# Side-chain replacements at a minibinder's interface with a helix-turn-helix protein

The surface covered by the binder centred on a helix near the target's N-terminus, where small and nonpolar residues lay beside arginines, and extended over the following loop and a strand near the C-terminus. The target was a helix-turn-helix protein from Pseudomonadota, possibly one domain of a longer chain, and the 77-residue minibinder met it mainly through its strands.

Target sequence: MLLHPAQCRAARGLLCWTQDKLASASGVSRSTIKDFERHRHELHRSSEALLIAAFAQSGVELLFDDKLTRGMGVCMRTCSLGG

Starting binder: SIKMRFKVYDENGKGFAFIIIEDGIVVVIGKVKPNEFRFIKEFKYSPDALEKAAKILEKEYGVKVKKIEKVFEVEEQ

This is the structural model for those sequences.
Amino acid sequence: MLLHPAQCRAARGLLCWTQDKLASASGVSRSTIKDFERHRHELHRSSEALLIAAFAQSGVELLFDDKLTRGMGVCMRTCSLGG
Amino acid sequence: SIKMRFKVYDENGKGFAFIIIEDGIVVVIGKVKPNEFRFIKEFKYSPDALEKAAKILEKEYGVKVKKIEKVFEVEEQ
């Protein structure tokens, strides 16, 4: 499963987060996030997992489905829905 | 860098998409369920970026874009 740069930027956009905020929430450096979102490199699996976890903890679930537009999506959930 | 975020509304006044412009990159995301969005398109910024994004969304959803509203910017350090 592979996080896409545009998906990451979209998830931050939905949360109204800066790259600095994502860095703080995930433990991944801002420069790594910036370069990734600019398509300058792929992420290590550990960095990818940290970003996905940070989004999930804040109510954004990333979607990875090859039947969707390029297998990329984001889901906003409320804490009360997931129970 | 500066981030701009726009909410897109259809002819019924319902918000159904977002356009995010950051670092010279435009990202268009569209609603598919009440709580679920799909990445639709990514392209390089140009002065007509909002018009391009609106046309993409109209084609994808079969609707007319009534309004594109700038949302408050998130300050970047």
């Amino acid at each position: 499963m592979l996080l896409h740069p545009a998906q990451c930027r979209a998830a931050r956009g939905l949360l109204c987060w800066t790259q600095d905020k994502l860095a703080s929430a995930s433990g991944v450096s801002r420069s790594t996030i910036k370069d990734f979102e600019r398509h300058r490199h792929e992420l290590h699996r550990s960095s990818e997992a940290l970003l996905i976890a940070a989004f999930a903890q804040s109510g954004v679930e990333l979607l990875f489905d090859d039947k969707l537009t390029r297998g990329m999506g984001v889901c906003m959930r409320t804490c009360s829905l997931g129970g | 860098s500066i981030k701009m975020r726009f909410k897109v509304y259809d002819e019924n006044g319902k918000g159904f998409a977002f356009i995010i412009i950051e670092d010279g990159i435009v990202v268009v995301i569209g609603k598919v369920k009440p709580n679920e969005f799909r990445f639709i398109k990514e392209f390089k910024y140009s002065p007509d970026a909002l018009e391009k994004a609106a046309k993409i969304l109209e084609k994808e959803y079969g609707v007319k874009v009534k309004k594109i509203e700038k949302v408050f910017e998130v300050e970047e350090q």

All structures and effects described here came from computation, and none was measured experimentally. Each variant was made from, and compared with, the best design so far, termed the incumbent. Replacements always refer to the binder.

## D23->Q + I40->T

Loop residue D23 formed salt bridges with target R9 and R38, whereas I40, in strand 4, had no consistent contact. The variant was predicted to bind worse and could not be placed reliably on the target. Loss of the acid was the likelier cause, although the replacements were not separated.

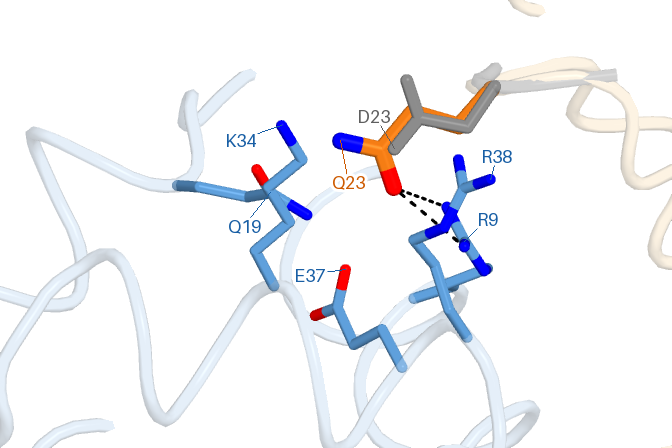
D23->Q, with the old side chain in gray, the new one in orange and target residues, including R9 and R38, in blue. Here and below, any dashes link polar atoms that lie close in one sampled model; a bond that most other predictions lack is treated as absent in the text.

## I25->D + R38->F

In strand 3, I25 rested against target R9, while the binder's R38, in strand 4, only grazed target L63 and L68. Predicted binding was worse, and no dependable arrangement emerged. Aspartate may have been a poor partner for the aliphatic stem of R9, but either replacement could have been responsible.

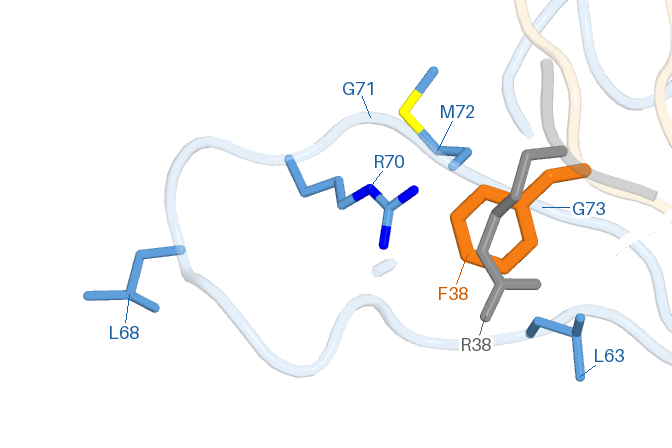
R38->F among target L63, L68, R70 and M72.

## E22->S + E36->V

E22, in strand 2, paired with target R9 and R12 but lay near the like charge of target E37. E36, in strand 4, touched target L63 and C75. This variant was predicted to bind far better and became the incumbent.

S22 lay against R9, bonded to it through the backbone and also hydrogen-bonded to R12, while V36 retained C75. Binder K3 moved away from R12 to lie on target C16 and W17, and binder R5 gained a hydrogen bond to the backbone of target L14. Serine may have fitted more easily beside the helix, and valine may have suited its nonpolar surroundings, but neither could be credited alone.

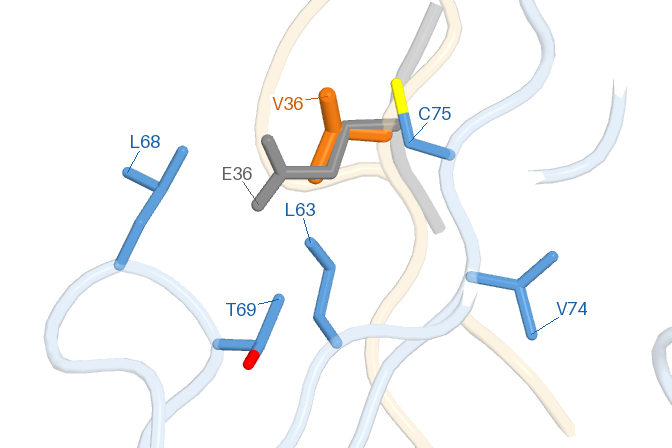
E36->V beside target L63, L68 and C75.

## I29->N

I29, in strand 3, made a hydrophobic contact with target L14. With asparagine there, the design was predicted to bind far worse and had no well-defined placement. A polar amide probably could not repay the cost of shedding water against a leucine.

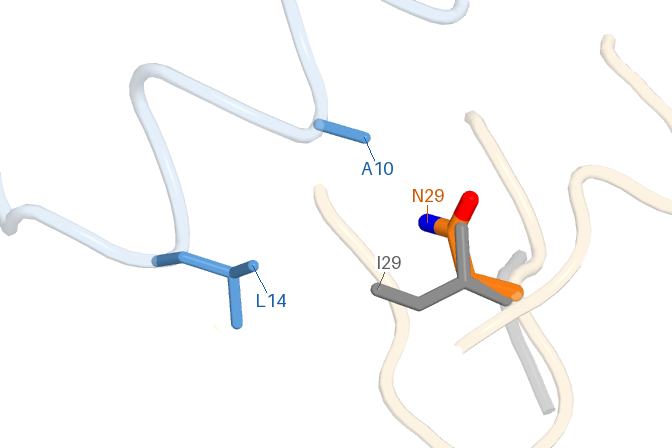
I29->N with target A10 and L14.

## E42->Q

E42, in strand 4, lay against target A6 and H39 and hydrogen-bonded to the histidine. The glutamine variant was predicted to bind far worse, and its position on the target was uncertain. Because glutamine nearly preserves the shape of glutamate, the result suggested that the negative charge mattered.

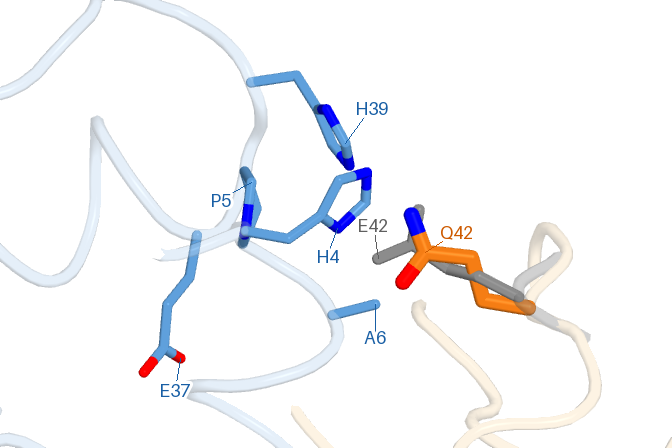
E42->Q, overlaid on the incumbent's pose, near target A6 and H39.

## R38->Y

In the incumbent, binder R38 leaned on target T69. Tyrosine made predicted binding far worse. It kept T69 and added packing and a hydrogen bond with target R70, while binder E42 lost target A6. These modest shifts did not explain so large a decline.

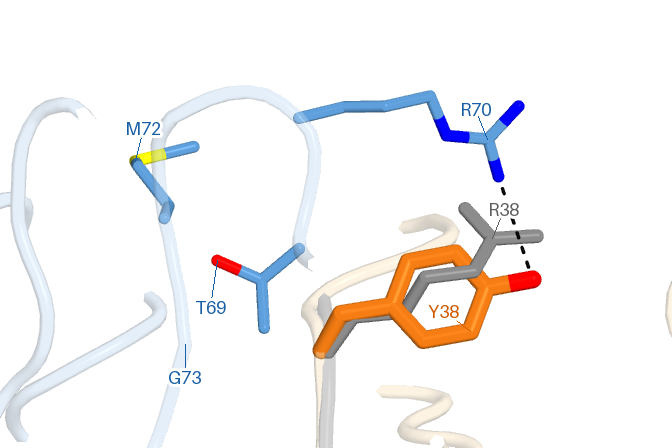
R38->Y next to target T69 and R70.

## F72->D

F72, in strand 5, covered target C16. The aspartate variant was predicted to bind worse. Its side chain still reached C16, but a carboxylate was presumably a poorer match than an aromatic ring for the largely nonpolar cysteine.

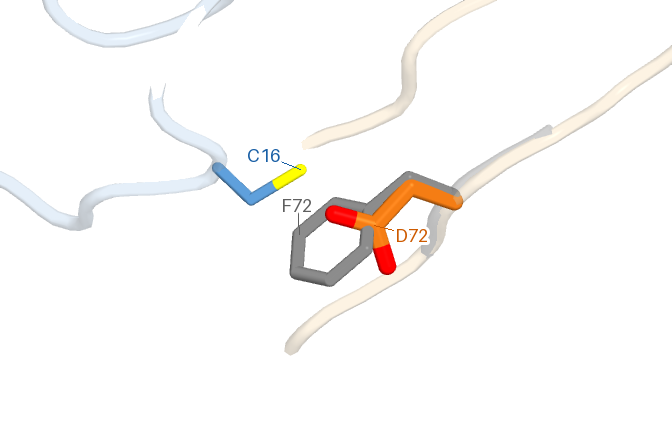
F72->D opposite target C16.

## E76->R

E76, also in strand 5, formed a salt bridge with target R12, touched target T18 and hydrogen-bonded to the backbone of target Q19. Reversing its charge gave a design predicted to bind worse. R76 found no lasting partner, binder K3 shifted toward the like charge of R12, and binder Q77 lost its bond to target R30. Repulsion from R12 had probably replaced attraction.

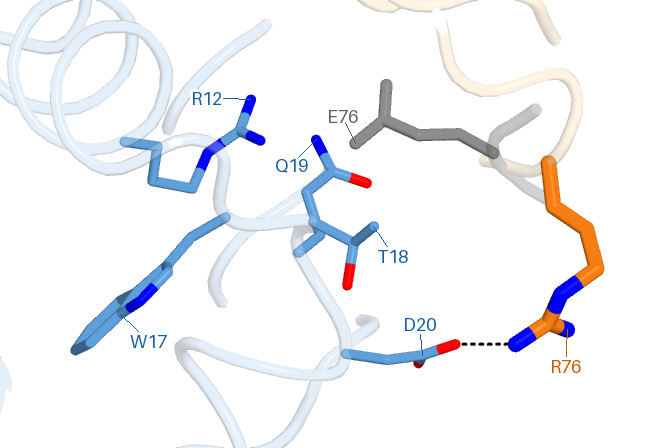
E76->R with target R12, T18 and Q19.

## D23->L + E42->R

D23 paired with target R38, and E42 engaged target A6 and H39. Replaced together, they left a design predicted to bind far worse, with no credible docking geometry. Removing two acids and adding a base near the target's arginines was probably unfavorable, in keeping with E42->Q.

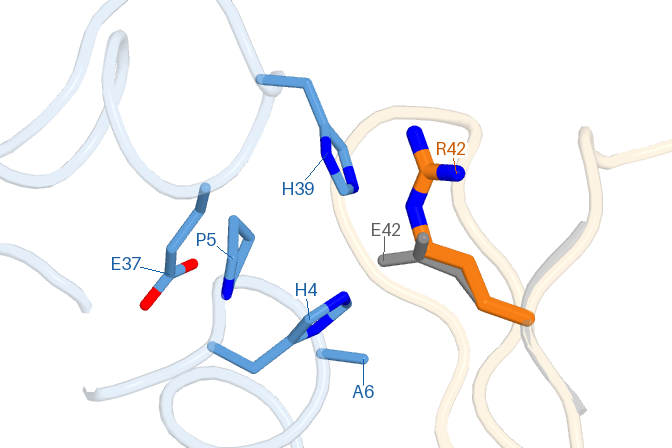
E42->R, superimposed on the incumbent's pose, near target A6 and H39.

## R38->Q

Glutamine replaced the binder arginine that touched target T69. The resulting design was predicted to bind worse. Q38 contacted target L68 and T69 and hydrogen-bonded to the latter, but binder K3 lost target C16 and binder E42 lost target A6. Those losses may have outweighed the gains; as with tyrosine, added local bonds brought no predicted benefit.

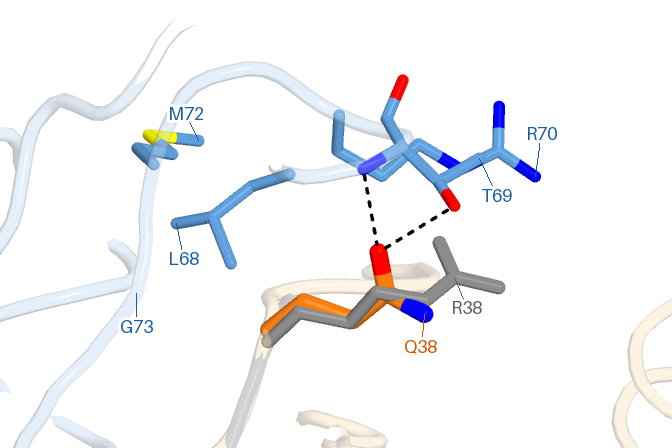
R38->Q beside target L68, T69 and R70.

## Q77->E

The binder's C-terminal Q77 reached target R30 through a backbone hydrogen bond. The variant was predicted to bind about equally well, and the incumbent was retained. E77 made the same bond, which presumably depended little on the side chain.

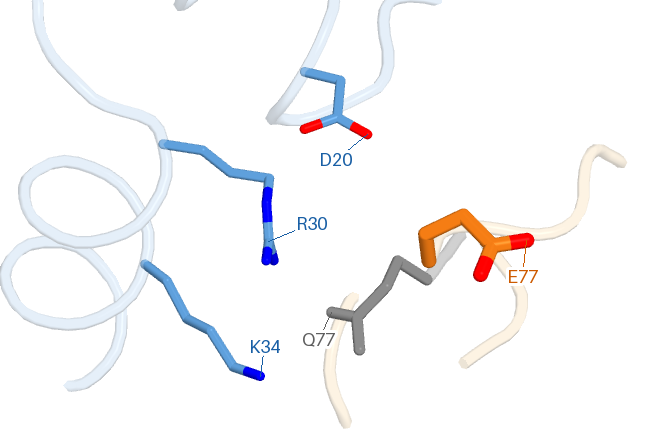
Q77->E near target D20, R30 and K34.

## D23->W

Here D23, the salt-bridge partner of target R38, was replaced alone. Predicted binding was far worse, and the binder had no settled position. Loss of the charge pair was a plausible cause, possibly compounded by the bulk of tryptophan.

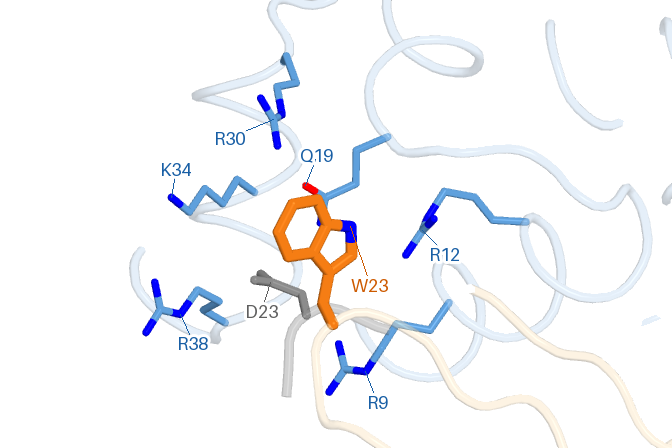
D23->W among target R9, K34 and R38.

## F39->I

F39, in strand 4, touched target A6 and M72 and shared a backbone hydrogen bond with M72. The isoleucine variant was predicted to bind better and was carried forward. I39 kept both interactions with M72 and exchanged A6 for target Q7. Binder F37 gained contact with target L14, and binder E42 formed a salt bridge with target R9. The smaller, β-branched side chain may have let the strand settle more closely on the helix.

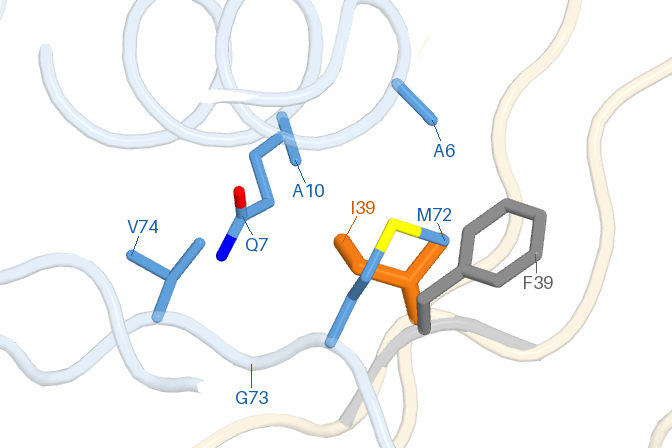
F39->I with target A6, Q7 and M72.

## D23->Y + N35->F

D23 now touched target K34 as well as pairing with target R38. N35, in another loop, contacted target M76 and C79 and bonded backbone to backbone with M76. The combination was predicted to bind worse.

Y23 turned to target Q19 and R30, hydrogen-bonding to the latter, and binder I25 lost target R38. F35 kept M76 but not C79. The missing salt bridge was again a likely contributor, although an effect of F35 could not be excluded.

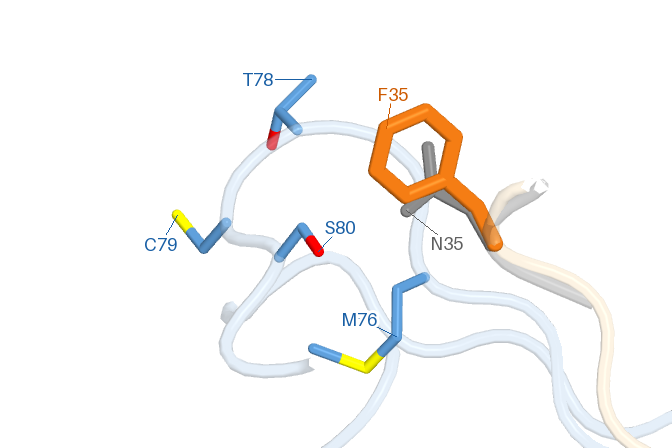
N35->F beside target M76 and C79.

## V27->Y

V27, in strand 3, sat on R9 and A10 of the target helix. Tyrosine yielded a design predicted to bind far worse, for which no trustworthy complex was obtained. There was probably too little room for a ring where the sheet met the helix.

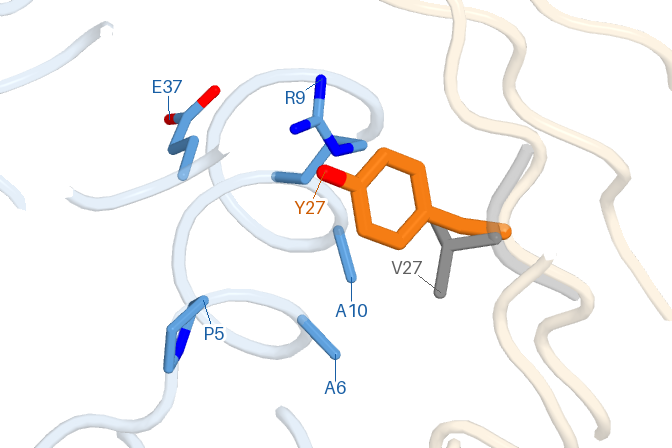
V27->Y, laid onto the incumbent's pose, with target A6, R9 and A10.

## S22->D + F37->Y

S22 hydrogen-bonded to target R9 and R12. F37, in strand 4, touched target L14 and paired with the backbone of target V74. Predicted binding was essentially unchanged, so the incumbent stayed.

D22 formed salt bridges with both arginines but approached the negative charge of target E37, while Y37 kept the backbone bond and lost L14. Gains and losses may have cancelled, or both replacements may have been nearly neutral.

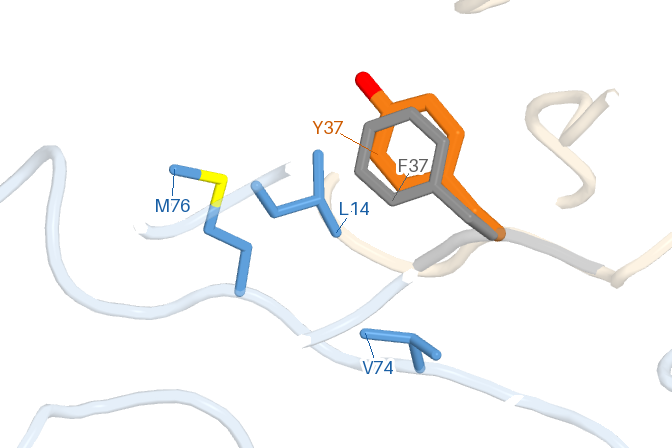
F37->Y with target L14, V74 and M76.

## K3->F

K3, in strand 1, lay along target C16 and W17. With phenylalanine, the design was predicted to bind better and took over as the incumbent. F3 held both contacts and added target G13 and T18. The ring probably covered this patch more fully, without placing a positive charge near target R12.

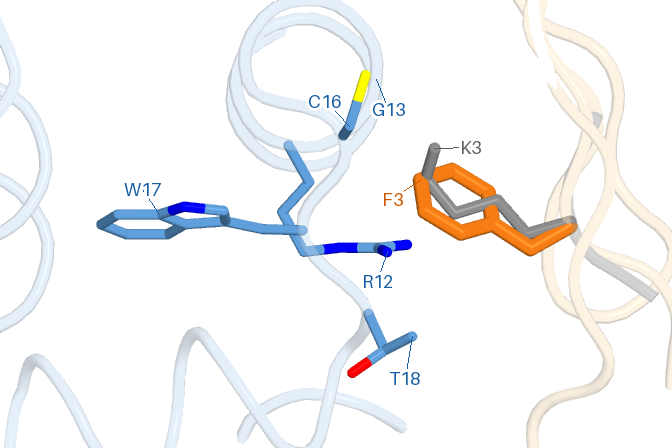
K3->F with target G13, C16, W17 and T18.

## I20->E + F72->L

I20, in strand 2, rested on target A10 and G13, and F72 on target C16. The variant was predicted to bind far worse. E20 only brushed target R9, A10 and G13, and although L72 retained C16, binder F3 lost target C16, W17 and T18. A few new contacts elsewhere did not compensate. A charge on the helix's nonpolar face was the likelier cause, though it was not tested alone.

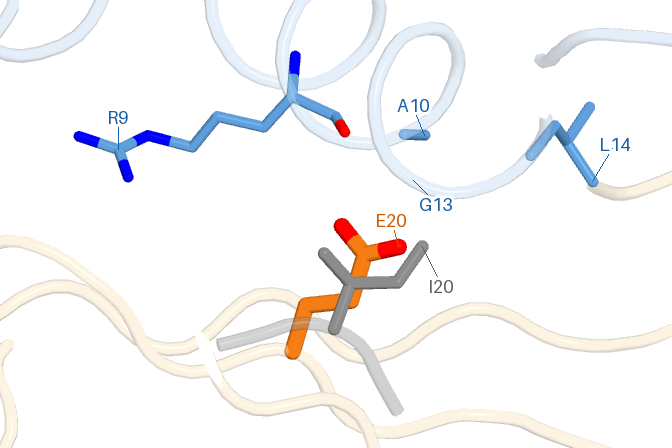
I20->E facing target R9, A10, G13 and L14.

## The best design and the target's preferences

The best design carried E22->S + E36->V + F39->I + K3->F and was predicted to bind far better than the start, with a confidently modelled interface.

Final binder: SIFMRFKVYDENGKGFAFIIISDGIVVVIGKVKPNVFRIIKEFKYSPDALEKAAKILEKEYGVKVKKIEKVFEVEEQ

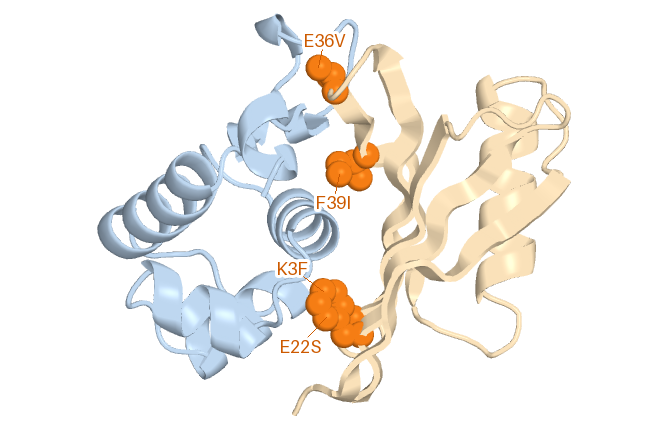
The final complex, with the target in pale blue, the binder in pale orange and side chains that differ from the start as orange spheres.

The predictions favored a nonpolar centre, with binder I20, V27 and I29 covering target A10, G13 and L14, and I25 lying along target R9. Phenylalanines at binder positions 3 and 72 suited the loop around target C16. Binder strand 4 paired with the target's backbone at M72 and V74, and isoleucine was preferred to phenylalanine at position 39. Serine at 22 and valine at 36 were supported only as a pair.

Around this centre, the predictions favored acids at binder positions 23, 42 and 76, facing target R38, R9 and R12, respectively. They disfavored removing or reversing those charges, placing polar groups on the nonpolar contacts, introducing a bulky ring at position 27, and exchanging the binder's R38 for tyrosine or glutamine, even though both added hydrogen bonds.